Interviewer: The target is an iron-binding zinc finger CDGSH type domain-containing protein from Chloroflexota.
Target sequence: MTVEIRIQDDDSLEVSGKFDLFDEDGNSYPHHGKLRLCRCGASKTKPYCDNAHFEAKFESKIRA
Starting antibody, heavy then light, each numbered straight along its chain: VH: EVQLVQSGAEVKKPGESLKISCKGSGYIFAVLWIGWVRQMPGKGLEWMGVIFPYNSNARYSPSFQGQVTISADKSISTAYLQWSSLKASDTAMYYCARESDDDDFFGNPFDLAVWGKGTTVTVSS VL: QSVLTQPPSASGTPGQRVTISCSGSSSNIGSKYLYWYQQLPGTAPKLFIYRIDKRPSGVPDRFSGSKSGTSASLAISGLRSEDEADYYCAALDKSGNSLVFGTGTKVTVL
Every structure and every binding result we discuss is computed from models, not measured. Is binding predicted to be worse or better with heavy F106L/P109V, two changes in CDR-H3?

Designer: Neither; predicted binding is unchanged, so the starting design remains the parent. F106 lies across target E14, V15, S16, K34 and R36. L106 covers R6, Q8 and E14 instead, while V109 settles on R36, C49 and D50, where P109 made only slight contact. The light chain's R51 loses its salt bridge with E14. Leucine is still nonpolar, which may be why the swap is tolerated.

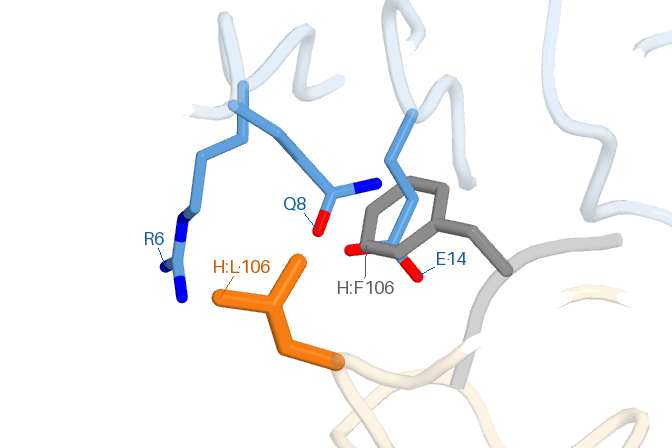
Heavy F106L beside target R6, Q8 and E14, with the old side chain gray, the new one orange and the target's residues blue. In every panel, a dashed line is a polar contact in that particular model; the text counts only contacts that most of the models share.

Interviewer: Does heavy Y27F/D104S, one change in CDR-H1 and one in CDR-H3, bring stronger predicted binding than the parent?

Designer: No; it is predicted to match the parent, which stays. Y27 only grazes target H32, and D104 only grazes K34. Neither replacement keeps a steady contact. There was little to lose at either position, which probably explains the flat result.

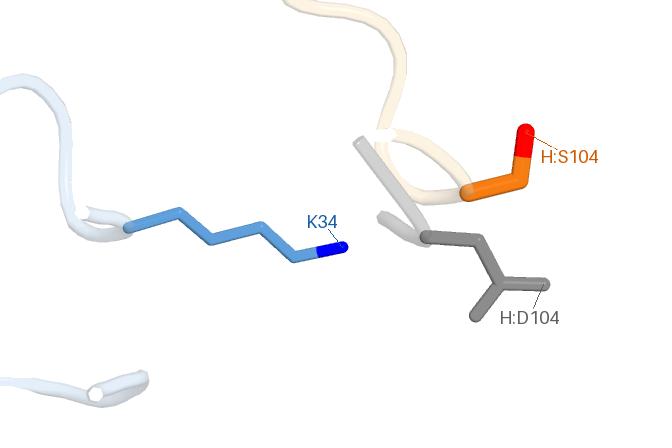
Heavy D104S near target K34.

Interviewer: Would you keep or drop heavy I28D/P109L, again one change in each of those loops?

Designer: Either way; predicted binding doesn't shift, and the parent stands. I28 packs on target H32 and bonds to it through its backbone; D28 has only a faint touch on P30. Meanwhile L109 packs on D50 and N51, and the neighboring N108 gains a hydrogen bond to N51. The new contacts may offset the lost ones, though the pair can't be separated.

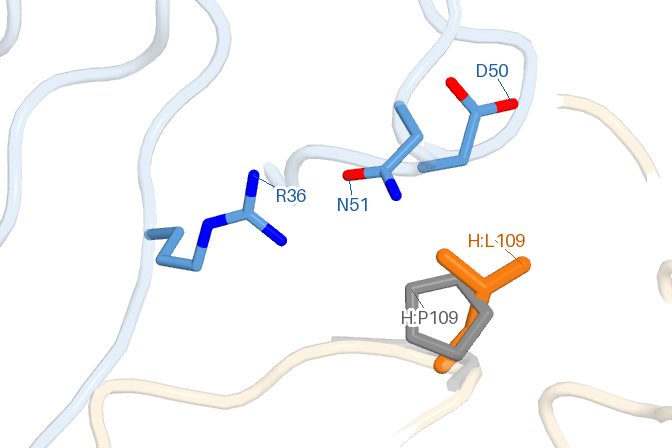
Heavy P109L beside target R36, D50 and N51.

Interviewer: Is binding predicted to be worse or better with heavy L32H/N108S plus light K32L?

Designer: Neither; the prediction is level with the parent, which is retained. Heavy H32 still packs on target H32, and S108 makes a hydrogen bond to N51, where N108 had only a loose contact. Light K32 had a salt bridge with D11, and uncharged L32 cannot form one. That loss has no visible cost here, so the salt bridge may matter little, unless the other changes make up for it.

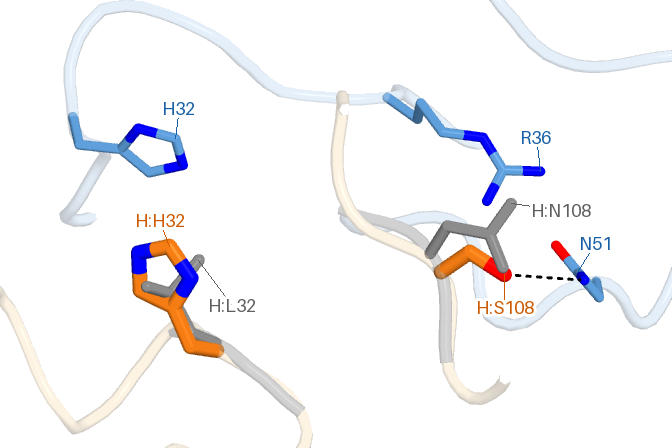
Heavy L32H and N108S near target H32, R36 and N51.

Interviewer: Does heavy I28L/W33Y, both in CDR-H1, bring stronger predicted binding than the parent?

Designer: No; the two are predicted to bind alike, and the parent is unchanged. L28 moves from target H32 to P30 and H31. W33 packs on T45 and D50; Y33 keeps D50 and adds hydrogen bonds to T45 and the backbone of C49. Tyrosine is also aromatic but can hydrogen-bond, which may balance its smaller packing surface.

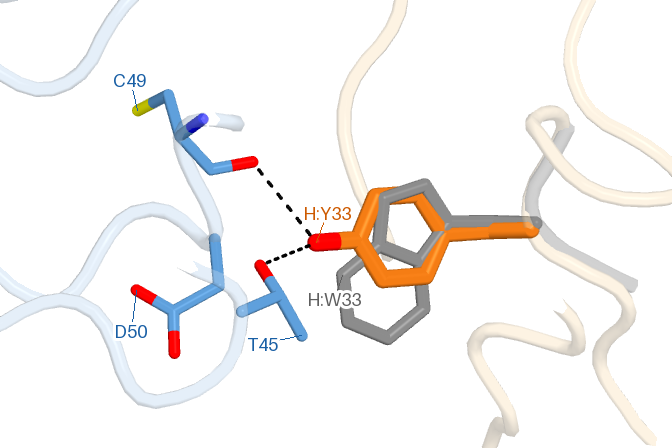
Heavy W33Y beside target T45, C49 and D50.

Interviewer: Would you keep or drop heavy N57V with light G96R, one change in CDR-H2 and one in CDR-L3?

Designer: Keep it; predicted binding improves, and this design becomes the parent. N57 packs on target T45, while V57 covers both K44 and T45, perhaps because a nonpolar side chain packs more readily there. Light R96 has no steady contact. Elsewhere, heavy R59 trades its hydrogen bond to the backbone of D50 for a salt bridge with E55. The two changes came together, so neither can claim the gain.

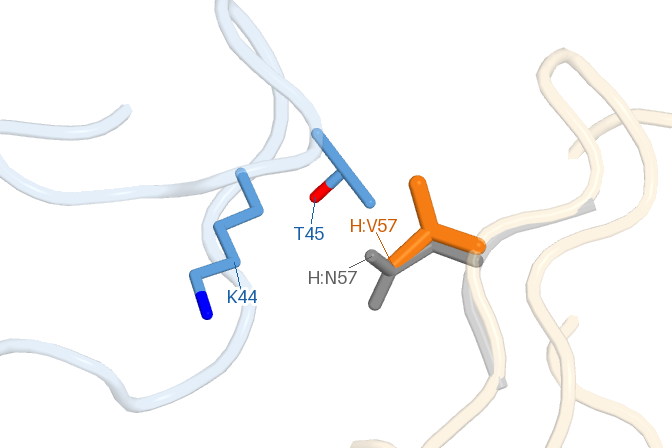
Heavy N57V beside target K44 and T45.

Interviewer: Is binding predicted to be worse or better with heavy W33D/D102E plus light Y33F?

Designer: Worse, by prediction, so the parent stays. Heavy D33 loses the packing on target T45 and D50, and an acid next to D50 is likely to be repelled. E102 keeps the backbone hydrogen bond to K34. Light F33 can't replace tyrosine's hydrogen bond to D11, and it only brushes F54. Which loss counts most is unresolved.

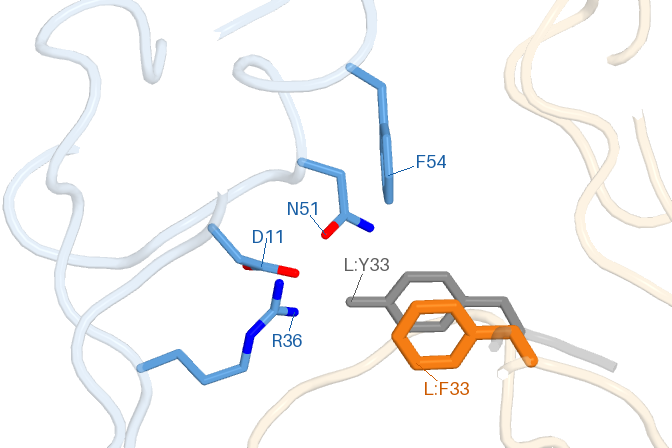
Light Y33F near target D11, R36, N51 and F54.

Interviewer: Does heavy Y54W/F110M, in CDR-H2 and CDR-H3, bring stronger predicted binding than the parent?

Designer: Yes, stronger binding is predicted, and this design is the new parent. Still, the contacts at the changed positions don't explain it. W54 stays on target Y29 and P30 but leaves Y48, and M110 has a weaker hold on N51 than F110 had. The additions are nearby: heavy P109 now packs on D50, and light N97 on N51.

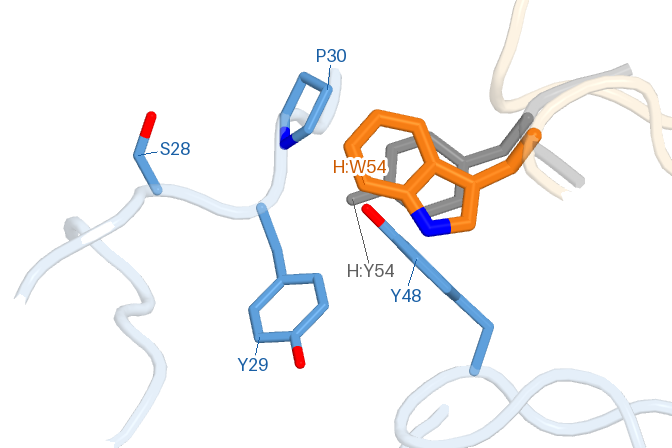
Heavy Y54W near target S28, Y29, P30 and Y48.

Interviewer: Would you keep or drop heavy F105L with light N97K?

Designer: Drop it; predicted binding suffers badly, and the parent holds. L105 forms a backbone hydrogen bond to target K34, so that side looks sound. Light N97 bonds to the backbone of N51 and packs on N51 and E55; K97 keeps only E55. Losing asparagine's hold on N51 is a plausible cause, but the design doesn't isolate it.

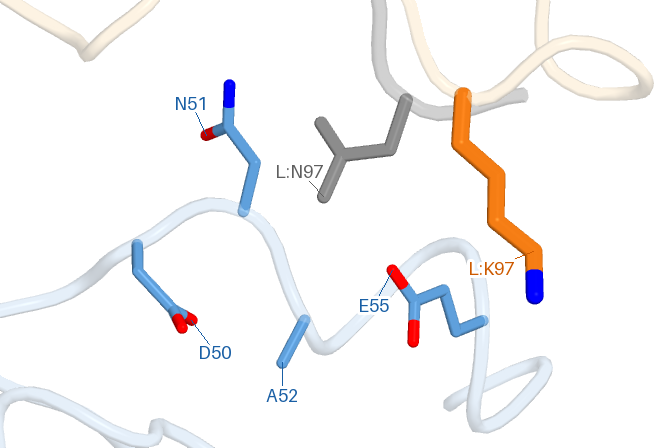
Light N97K near target D50, N51, A52 and E55.

Interviewer: Is binding predicted to be worse or better with heavy L32F/W54Y, which returns position 54 to tyrosine?

Designer: Neither; predicted binding is unchanged, and the parent remains. F32 packs on target H32 as L32 did. Y54 keeps Y29 and P30 and recovers Y48. Both positions stay nonpolar or aromatic, which probably explains why the surface accepts them.

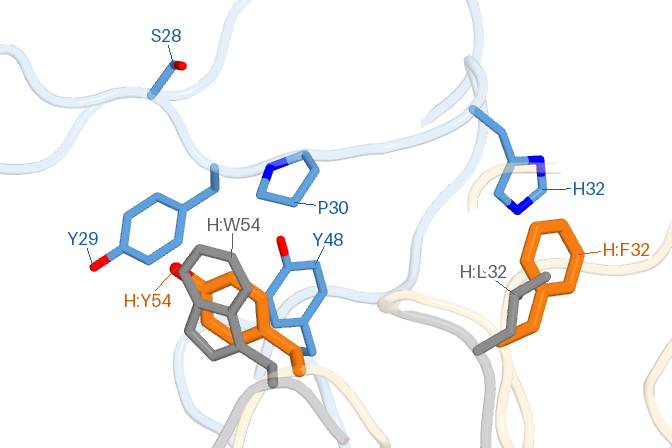
Heavy L32F and W54Y near target S28, Y29, P30, H32 and Y48.

Interviewer: Does heavy I28K with light S31T bring stronger predicted binding than the parent?

Designer: No; it is predicted to equal the parent, which stays. I28 packs on target P30, whereas K28 makes a hydrogen bond to the backbone of H31. One modest contact seems to replace another. Light position 31 has no steady contact before or after.

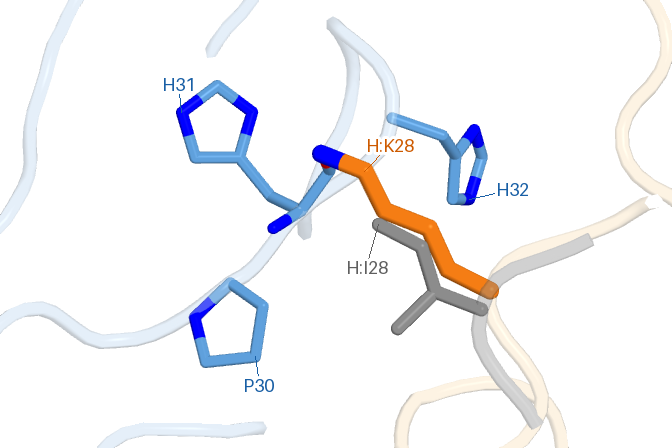
Heavy I28K beside target P30, H31 and H32.

Interviewer: Would you keep or drop heavy V31I/G107D, in CDR-H1 and CDR-H3?

Designer: Drop it; predicted binding weakens, and the parent is kept. I31 holds target P30 but swaps Y48 for H31. D107 packs on L35 and gains a backbone hydrogen bond to R36. Yet L32 loses H32, and W54 loses Y29. The bulkier side chains may disturb the fit around them, though which one is responsible is unclear.

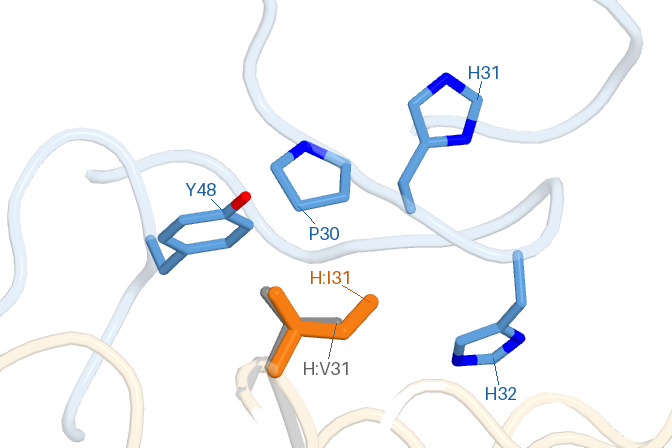
Heavy V31I beside target P30, H31, H32 and Y48.

Interviewer: Is binding predicted to be worse or better with heavy W33Y/F106E?

Designer: Far worse, by prediction, so the parent stays. Y33 has hydrogen bonds to target T45 and the backbone of C49, much as it did in the earlier design that held level. F106 packs along E14, V15, S16, K34, L35 and R36; E106 just skims R6 and K34. Losing that broad nonpolar contact is the likelier cause, but this pair can't prove it.

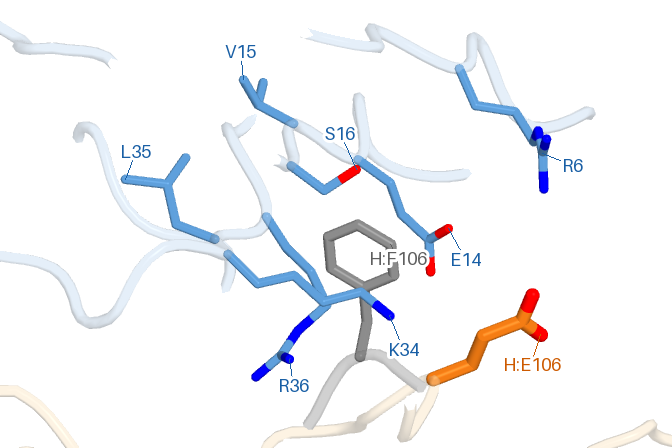
Heavy F106E near target R6, E14, V15, S16, K34, L35 and R36.

Interviewer: Does heavy W54Y/V57G, both in CDR-H2, bring stronger predicted binding than the parent?

Designer: No, binding is predicted to weaken, and the parent stays. Y54 covers target Y29, P30 and Y48, and the same swap was tolerated alongside L32F. V57 packs on K44 and T45, but G57, with no side chain to offer, hardly reaches T45. Suspicion therefore falls on V57G, without proof.

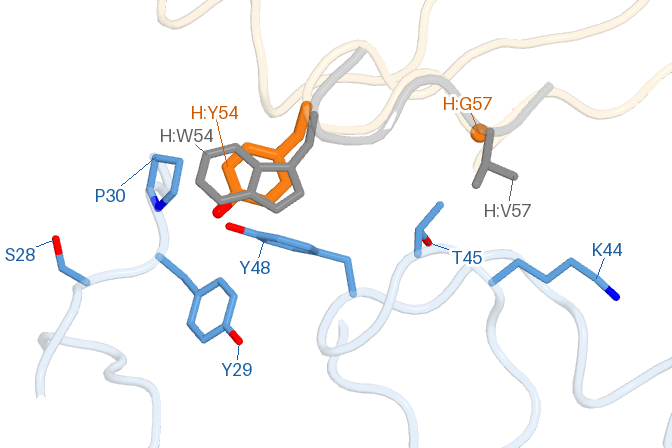
Heavy W54Y and V57G near target S28, Y29, P30, K44, T45 and Y48.

Interviewer: Would you keep or drop heavy R59H with light K94Y?

Designer: Drop it; predicted binding falls sharply, and the parent stands. R59 has a salt bridge with target E55, while H59 has no steady contact. Light Y94 still packs on F54, but light N97 loses its contacts with N51. Histidine is shorter and less reliably charged than arginine, a likely part of the problem, though the two changes remain entangled.

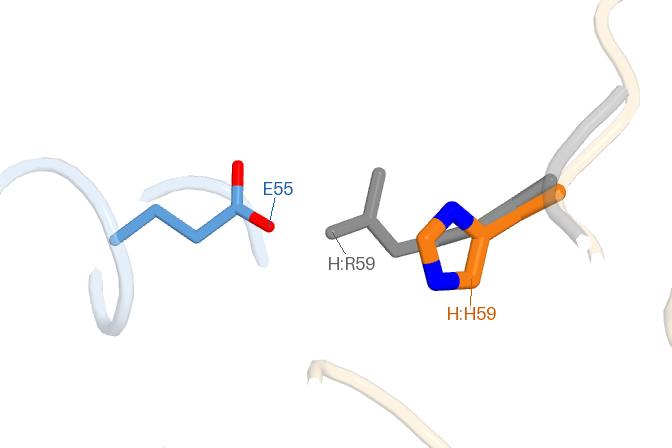
Heavy R59H near target E55.

Interviewer: Is binding predicted to be worse or better with heavy L32F/W54Y plus light S98T?

Designer: Better, by prediction, and this design becomes the parent. F32 packs on target H32, and Y54 on Y29, P30 and Y48. Heavy D102 and F105 gain backbone hydrogen bonds to K34. The heavy pair alone only matched this same parent, so S98T is the difference. But light position 98 has no steady contact either way, so the contacts don't explain its effect.

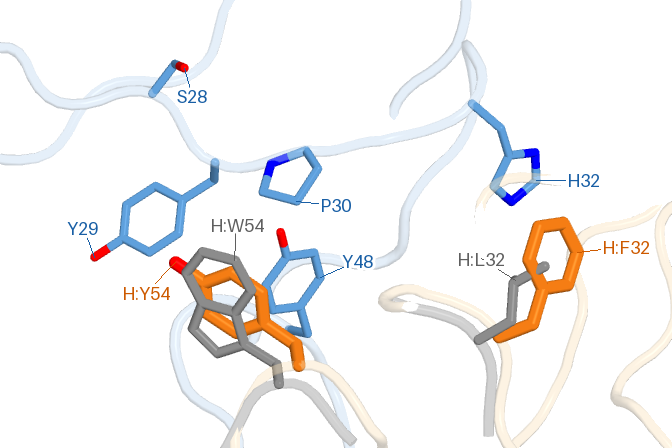
Heavy L32F and W54Y, from the design that also carries light S98T, near target S28, Y29, P30, H32 and Y48.

Interviewer: Does heavy D101E/D104G/M110D, all in CDR-H3, bring stronger predicted binding than the parent?

Designer: No, predicted binding weakens greatly, and the parent stays. E101 gains a backbone hydrogen bond to target K34, G104 loses a faint contact there, and D110 makes a hydrogen bond to N51. Heavy R59 gives up its salt bridge with E55. D110 also puts a negative charge near target D50, which may be unfavorable, but three changes at once leave the cause open.

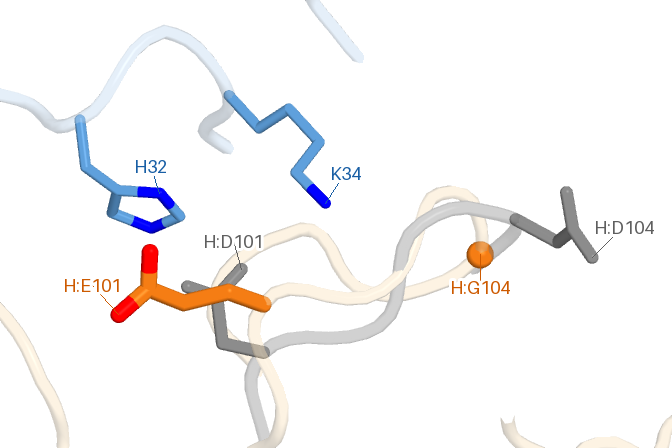
Heavy D101E and D104G near target H32 and K34.

Interviewer: Would you keep or drop heavy W33K/N108S?

Designer: Drop it; predicted binding suffers heavily, and the parent remains. W33 packs on target T45 and D50, but K33 only skirts C49. N108 has a hydrogen bond to N51 that S108 lacks here, although serine made one in an earlier design. The lost aromatic packing is a reasonable suspect, not an isolated one.

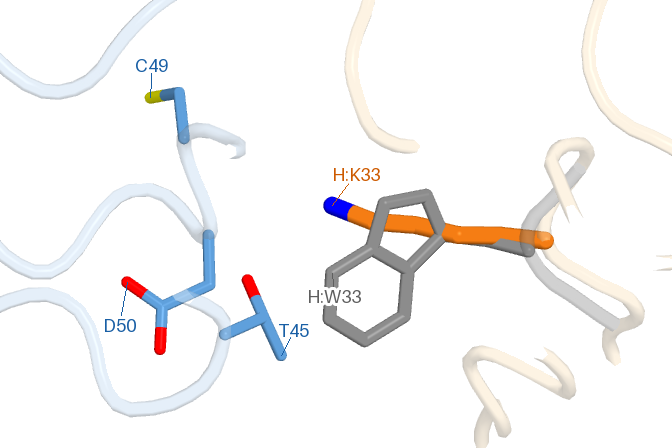
Heavy W33K near target T45, C49 and D50.

Interviewer: Which design is best overall?

Designer: The one with heavy L32F/W54Y and light S98T, built on the earlier gains. Against the start it carries heavy L32F, N57V and F110M with light G96R and S98T; heavy 54 is tyrosine again. It is predicted to bind far better than the start.
Final design: VH: EVQLVQSGAEVKKPGESLKISCKGSGYIFAVFWIGWVRQMPGKGLEWMGVIFPYNSVARYSPSFQGQVTISADKSISTAYLQWSSLKASDTAMYYCARESDDDDFFGNPMDLAVWGKGTTVTVSS VL: QSVLTQPPSASGTPGQRVTISCSGSSSNIGSKYLYWYQQLPGTAPKLFIYRIDKRPSGVPDRFSGSKSGTSASLAISGLRSEDEADYYCAALDKSRNTLVFGTGTKVTVL

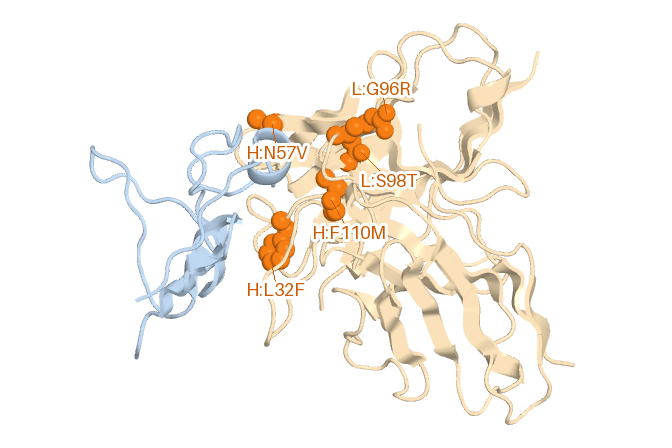
The whole final complex, target pale blue and binder pale orange, with the side chains that differ from the start as orange spheres.

Interviewer: What does this target want from a binder?

Designer: The predictions favor an aromatic at heavy 33, against target T45 and D50: tyrosine held level once, while designs with aspartate or lysine lost. They favor tyrosine or tryptophan at heavy 54, over Y29 and P30, and valine at 57, beside K44 and T45. Heavy 106 wants a nonpolar side chain along the strands; leucine was tolerated, while glutamate came with a large loss.

Charge and polarity matter around the D50 to E55 stretch. The predictions favor arginine at heavy 59, facing E55, and asparagine at light 97, holding N51. Heavy 28 is forgiving, since aspartate, leucine and lysine all held level.

What to avoid, then, is acid at heavy 33, 106 or 110, glycine at 57, and losing R59 or light N97. Most of these warnings come from combined changes, so they are leads to test singly, not settled rules.